Engineer: The target is a MarR family DNA-binding transcriptional regulator from Actinomycetes, possibly just one domain of it. The site is mostly helical, with a mix of aromatic and charged side chains.

The target sequence: MREGVNDAAGPGREGVERAKARPRSPFEDAVAAIIDQWRRERPDLDPSPIGVVGRLGRLTVLIDRGLAQNFARYDLTGWEFDVLAALRRSGDPFRLTVGRLQSTMMISSGTMTHRLDRLEKRGLVERAPDPADRRGVLVQLTHGGRELVDEVVGAHLDRERQLLAGLDGPGQDQLADLLRQLLVHLGDTPDAGQR

The starting design, an 88-residue minibinder: MEELKKELFDLMDDAVADASRQGYVLTQKQINSKKEGMEAAVEKYAAENPGIDLESFKKEAADFVDDLMKEFLKEVRARSYRRHGLLD

This is the structural model for those sequences.
Amino acid sequence: MREGVNDAAGPGREGVERAKARPRSPFEDAVAAIIDQWRRERPDLDPSPIGVVGRLGRLTVLIDRGLAQNFARYDLTGWEFDVLAALRRSGDPFRLTVGRLQSTMMISSGTMTHRLDRLEKRGLVERAPDPADRRGVLVQLTHGGRELVDEVVGAHLDRERQLLAGLDGPGQDQLADLLRQLLVHLGDTPDAGQR
Amino acid sequence: MEELKKELFDLMDDAVADASRQGYVLTQKQINSKKEGMEAAVEKYAAENPGIDLESFKKEAADFVDDLMKEFLKEVRARSYRRHGLLD
């Protein structure tokens, strides 16, 4: 539970809450209890927005934790995956300049060089001079790097499917659509002019 | 000093990996722990290299640790919004 112990307007937890609390249903989550508390303490207010906003926050934490453990199964860290994924998404031949990678990763040149050293030692990428720019360096996935990132992407999506399995296919589609509508309302749209 | 910087880069990369495993949600205590680990590596290096100019070394090492911690926090916060490379 984030922030403080309790609202100042709420009744004493132990005496009053036990006397007024309803038995927990196996279908209730933690947010349902919070909404019930607010309905008792402020029956003049509609706490229903908490049902969406509170659940989005809690789901984000739970989903992120569930996804984070997947990389370790492949002896791969998140930043390693981010580099490999950027190369993979660039299309055949899965190659970018160091400058493009650095810009995408938003890290210093020293950090980029060190990370590329580590990935190259693992045989996942290789570097070569840029034939079009004598000062440039190209980074490219090796065959092994390509195979690893493709496997991890597949496993990552499988893990996402597992985390969402409490909803059936139509339920997942409906949730995705509702979330899309909220994002558009809040201004999360593709950049104008498509950068 | 080059050997120490490589170790400090490794520690920062490991901290980013650890943050990733936790969904990029870190407490201040966890953040302080990462910095303390880097500071411990600096102290170990100084102890293993007697004869080093301690004042100059400590200033340069402290500045480098501060730079790495800033980069670590920037990366953690940026990724909390982006949720890994699949979306970017």

Analyst: All the structures and outcomes here come from computation, and none from measurement. The starting design has no reliable placement on the target. Each variant is compared with the working design, the best one up to that point.

Engineer: What does Lys6Glu do in the binder's first helix?

Analyst: It ranks worse, so Lys6 stays. The mutation reverses a charge, but neither version docks convincingly, so there are no contacts to explain the difference.

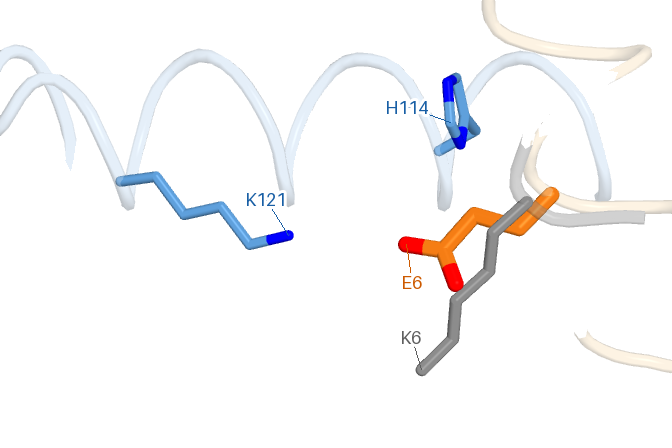
Lys6Glu near target His114 and Lys121, with the old side chain gray, the new one orange and target residues blue. Dashes in these pictures mark polar contacts in a single prediction; the text counts only contacts that most of the models share.

Engineer: And Tyr81Arg, in the third helix?

Analyst: It is predicted to be deleterious and is dropped. An aromatic ring gives way to a flexible, positive side chain, but with the binder still unplaced, the cause is unclear.

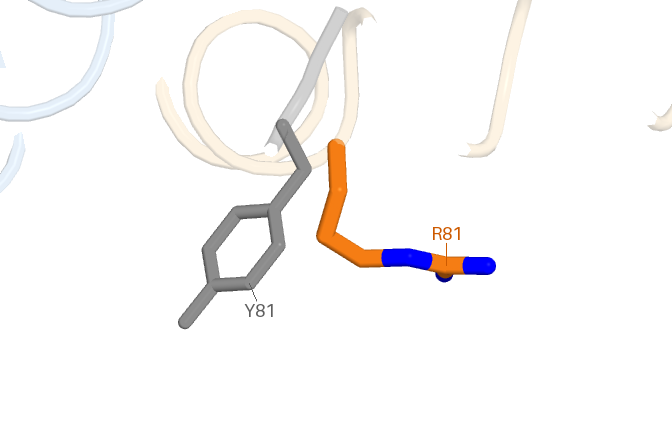
Tyr81Arg, with the old binder laid onto the new pose and no target residue close enough to draw.

Engineer: What about Ser20Glu with Arg21Gln, in the first helix?

Analyst: That variant ranks far better and becomes the working design. The binder now has a defined position. Its Glu20 rests against target Ala68 and hydrogen-bonds to the backbone of target Gly78, while its Gln21 touches the same alanine and hydrogen-bonds to that residue's backbone. These polar side chains may fix the helix in place by reaching the target's main chain, though neither mutation can be credited alone.

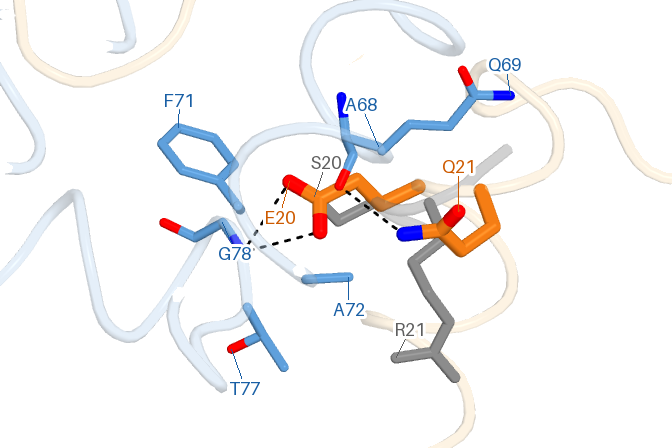
Ser20Glu and Arg21Gln beside target Ala68, Gln69, Thr77 and Gly78.

Engineer: How does Phe9Tyr fare, earlier in that helix?

Analyst: It is predicted to be neutral and is not kept. Either ring lies against target Gly110, Thr111 and His114, and the added hydroxyl finds no evident partner.

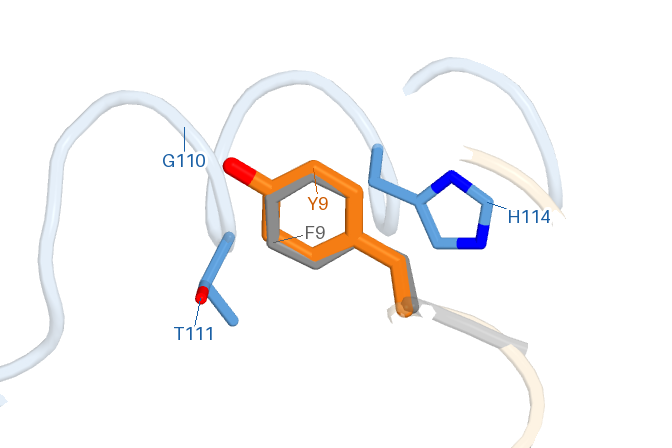
Phe9Tyr against target Gly110, Thr111 and His114.

Engineer: Suppose Phe9Tyr comes with Asp13Asn, one turn along.

Analyst: The pair ranks about the same, so the working design stands. The ring keeps its contacts. Binder Asn13 still touches target Trp79, but replaces the aspartate's salt bridges to target Arg115 and Arg118 with a hydrogen bond to Arg115. Binder Asp14 also loses its bridge to target Arg118, and binder Gln21 leaves target Ala68. The contacts don't explain why these losses cost so little.

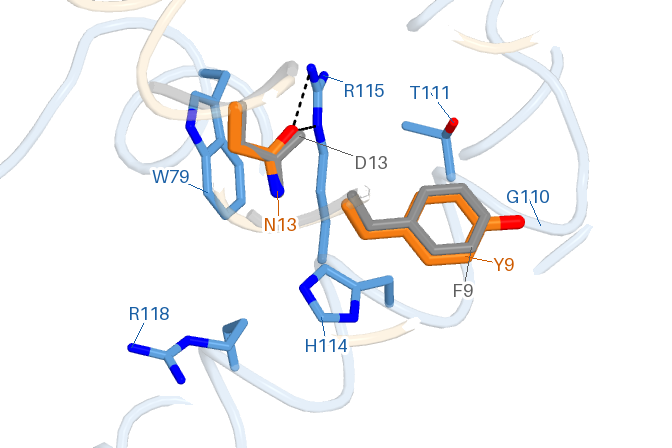
Phe9Tyr and Asp13Asn with target Trp79, His114, Arg115 and Arg118.

Engineer: And Phe9Tyr with His84Tyr, in the loop after the third helix?

Analyst: The predicted effect is positive, and both are carried forward. Binder His84 sits against target Phe71 and Phe81, whereas Tyr84 hydrogen-bonds to target Glu160. Binder Glu20 shifts from target Ala68 toward Gly78 and the Trp79 backbone, and binder Glu71 settles against target Ser108. Binder Arg79 leaves target Trp79 and the like-charged Arg115. Since Phe9Tyr alone is neutral and its contacts are unchanged, His84Tyr probably supplies the gain, perhaps through its hydroxyl reaching the carboxylate.

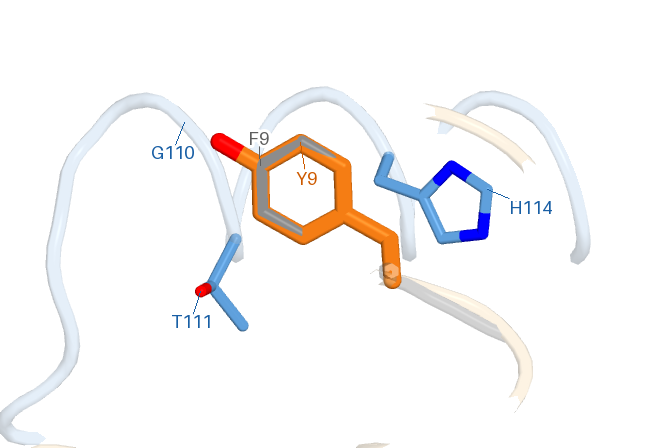
Phe9Tyr beside target Gly110, Thr111 and His114.

Engineer: What happens with Asp13Met plus Arg83Tyr, in the first and third helices?

Analyst: This is expected to be a far weaker binder, with no dependable placement. In the working design, binder Asp13 forms salt bridges with target Arg115 and Arg118, while binder Arg83 pairs with target Asp82 and leans on target Phe71. Removing complementary charges from both helices plausibly undoes the interface, but their shares can't be separated.

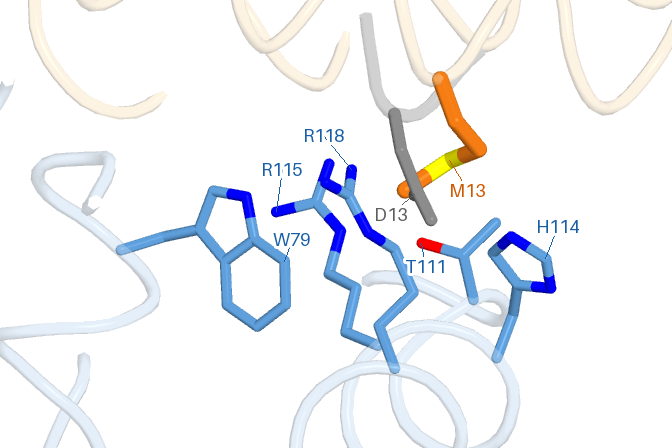
Asp13Met among target Trp79, Arg115 and Arg118.

Engineer: What does Asp13Glu do by itself?

Analyst: It ranks worse, so Asp13 stays. The glutamate keeps the salt bridge to target Arg115 and adds a hydrogen bond to target Trp79, but touches target Arg118 without bridging to it. Binder Ala17 and Glu20 also lose their packing against target Thr77 and Gly78, respectively. Since the similarly sized asparagine is tolerated in an earlier variant, length may matter more than charge here.

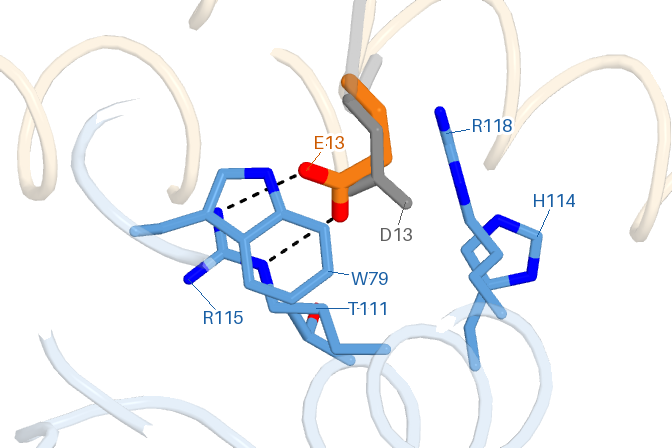
Asp13Glu with target Trp79, Arg115 and Arg118.

Engineer: How about Tyr9Leu and Val16Trp, both in the first helix?

Analyst: Together they are predicted to be strongly deleterious, and the binder no longer docks reliably. Leucine removes the flat ring covering target Gly110, Thr111 and His114. Binder Val16 only grazes target Trp79 and Arg115, and there may be no room for tryptophan. Lost packing, crowding or both could be responsible.

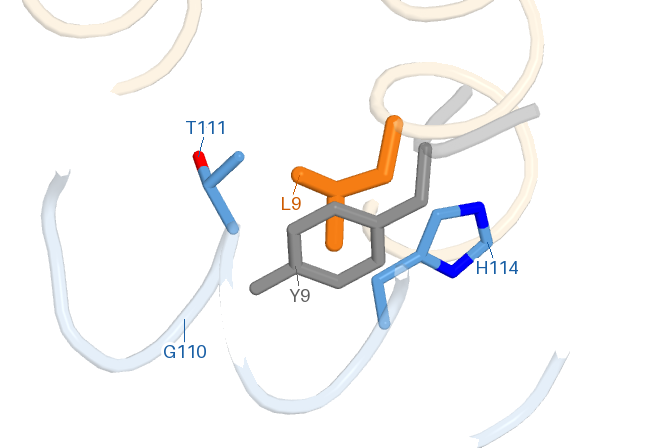
Tyr9Leu facing target Gly110, Thr111 and His114.

Engineer: And Met12Ile in the first helix, with Glu71Asp in the third?

Analyst: The variant ranks far worse, and its position becomes uncertain. Binder Met12 and Glu71 both lie against target Thr111, and the glutamate hydrogen-bonds to that threonine and to the side chain and backbone of target Ser108. Aspartate may be too short for this network, and branched isoleucine may fit less well than flexible methionine. Neither effect is isolated.

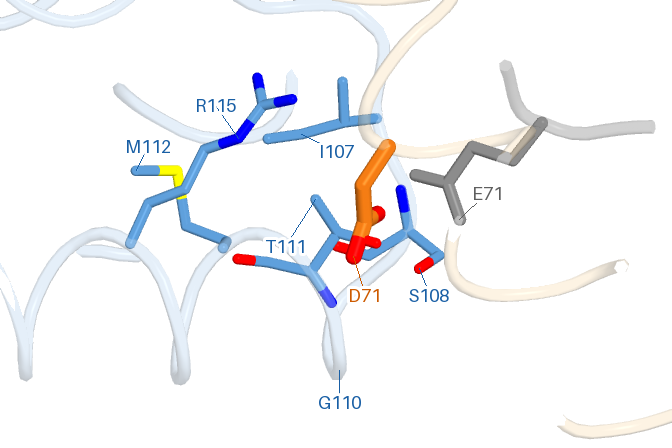
Glu71Asp, laid onto the earlier design's pose, near target Ser108, Thr111 and Arg115.

Engineer: What if Glu71Lys is paired with Asp14Thr in the first helix?

Analyst: The predicted effect is strongly negative, again without a trustworthy placement. Binder Asp14 only brushes target Arg118, so suspicion falls more on the lysine, which cannot accept the hydrogen bonds that glutamate takes from target Ser108 and Thr111. That remains an inference, as both positions change.

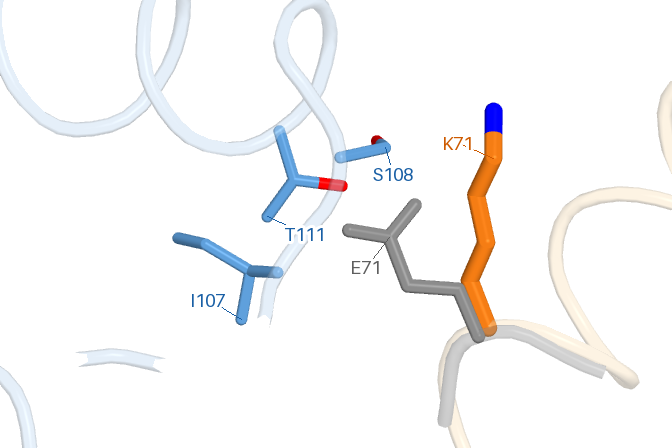
Glu71Lys beside target Ile107, Ser108 and Thr111.

Engineer: And Asp14Thr together with Asp13Glu?

Analyst: That is expected to be a weaker binder, so both aspartates remain. Binder Glu13 holds target Arg115 but loses Trp79 and Arg118, and binder Thr14 makes no lasting contact. Binder Ala17 leaves target Thr77, while binder Glu20 slips from target Gly78 and Trp79 toward Ala68. New contacts from the binder's tail to target Arg89 and Pro190 apparently don't compensate. Asp13Glu also ranks worse alone, so it may be enough to account for this.

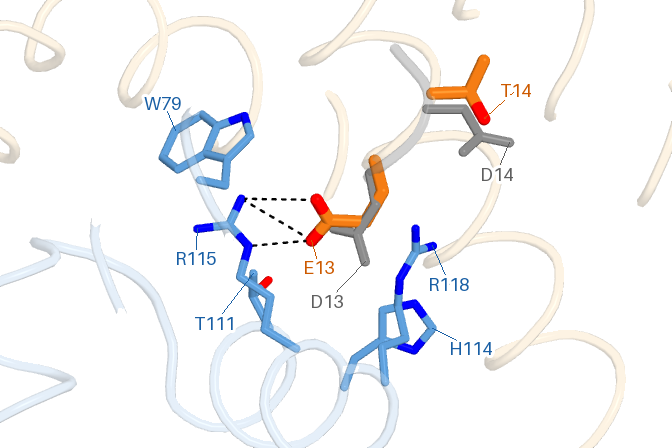
Asp13Glu and Asp14Thr near target Trp79, Arg115 and Arg118.

Engineer: What about Lys6Tyr with Tyr24Thr, in the loop after the first helix?

Analyst: They are predicted to be beneficial, and both join the working design. Binder Lys6 hardly reaches target His114, but Tyr6 packs against it and hydrogen-bonds to target Lys121. A neutral ring with a hydroxyl plausibly suits that pair. Binder Thr24 retains only a trace of the tyrosine's contact with target Asp64. The binder's tail gains contacts with target Arg89 and Ser90, while its Glu20 loses the bond to the target's Trp79 backbone. Either mutation could contribute to the gain.

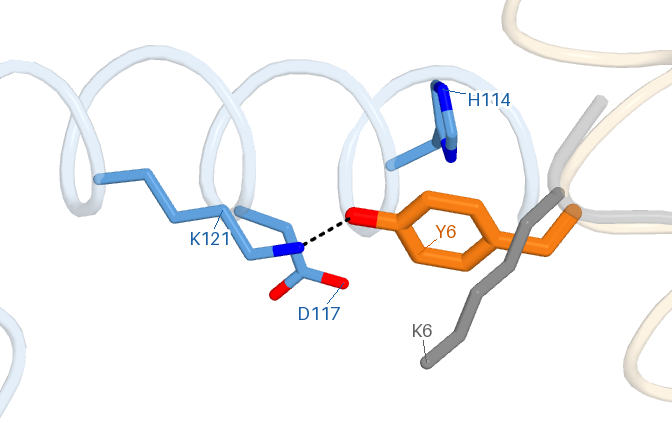
Lys6Tyr with target His114, Asp117 and Lys121.

Engineer: How do Ala17Ser in the first helix and Arg82His in the third compare?

Analyst: They rank worse and are dropped. Serine touches target Thr77 just as alanine does. Binder His82 stays against target Met105 and hydrogen-bonds to its backbone, but loses the arginine's packing and salt bridge with target Asp82. That loss is the likelier cause, histidine being shorter and mostly uncharged, though serine may also weaken the helix.

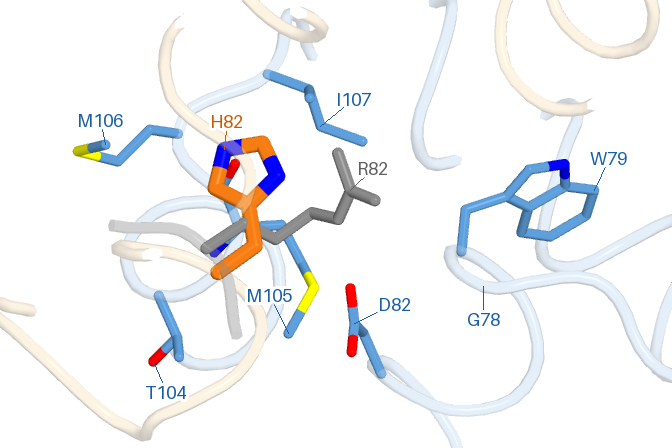
Arg82His among target Trp79, Asp82 and Met105.

Engineer: And Glu20Ala with Gln21Arg, which restores the starting arginine?

Analyst: The predicted effect is negative, so neither is kept. The hydrogen bonds to the target backbone at Gly78 and Ala68 disappear, and both new side chains only skim the surface, although binder Thr24 sits closer against target Asp64. The missing bonds may explain it, along with positive binder Arg21 lying near target Arg65.

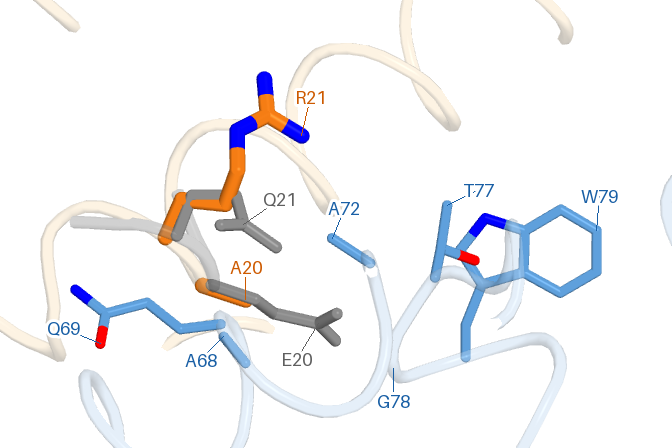
Glu20Ala and Gln21Arg beside target Ala68, Thr77 and Gly78.

Engineer: What does Arg79Leu do in the binder's third helix?

Analyst: The variant is expected to be a stronger binder and becomes the working design. Leucine keeps the packing against target Asp64 while giving up the salt bridge. Binder Arg82 gains a hydrogen bond to the backbone of target Gly78 as binder Glu20 lets go of that residue, and binder Arg83 gains contact with target Phe81. Helix-favoring leucine may help these arginines settle. However, binder Arg82 also nears the like-charged target Arg115, so the contacts explain the gain only partly.

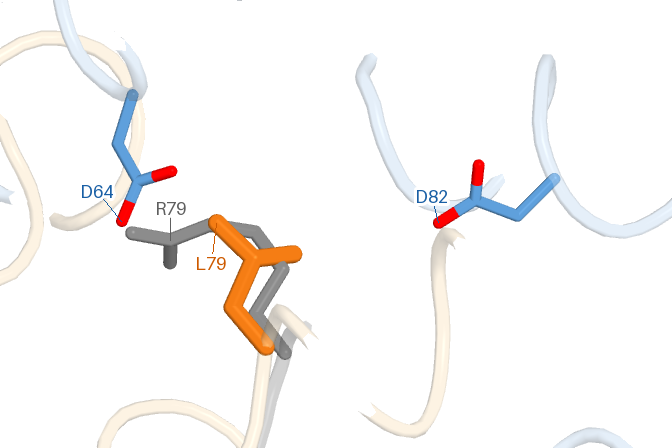
Arg79Leu with target Asp64 and Asp82.

Engineer: Which design is best overall?

Analyst: This one, carrying Lys6Tyr, Phe9Tyr, Ser20Glu, Arg21Gln, Tyr24Thr, Arg79Leu and His84Tyr. It ranks far better than the start, and its interface is predicted with confidence.

Its sequence: MEELKYELYDLMDDAVADAEQQGTVLTQKQINSKKEGMEAAVEKYAAENPGIDLESFKKEAADFVDDLMKEFLKEVRALSYRRYGLLD

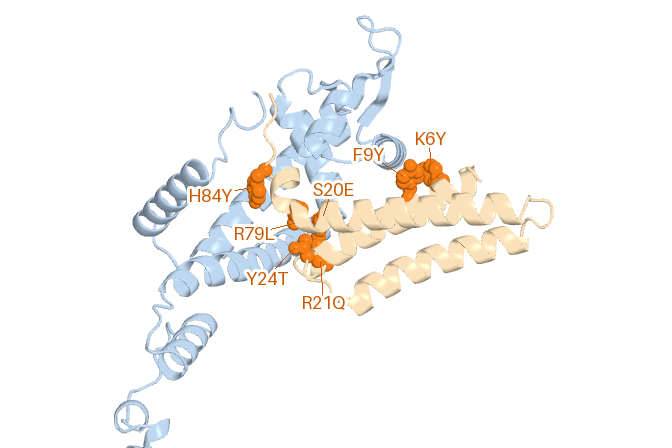
The final complex, with the target pale blue, the binder pale orange and side chains that differ from the start as orange spheres.

Engineer: So what does this target want from a binder?

Analyst: On the binder's first helix, the predictions favor aromatic rings near target His114: tyrosine at position 6, and tyrosine or phenylalanine at 9. They favor a short side chain at 13, with binder Asp10, Asp13 and Asp14 meeting the target's Arg115 and Arg118 patch. Binder Met12 covers target Thr111, and binder Gln21 reaches the backbone of target Ala68. Binder Glu20 is favored alongside that glutamate, though it ends without a steady contact.

From the third helix onward, they favor binder Glu71 accepting hydrogen bonds from target Ser108 and Thr111, leucine over arginine at 79, arginines at 82 and 83 around target Asp82, and tyrosine at 84 reaching target Glu160.

They disfavor lengthening binder Asp13. On the less certain evidence of paired mutations, they also disfavor shortening binder Glu71 or reversing its charge, removing the ring at 9, adding bulk at 16, restoring arginine at 21, and replacing either arginine that pairs with target Asp82.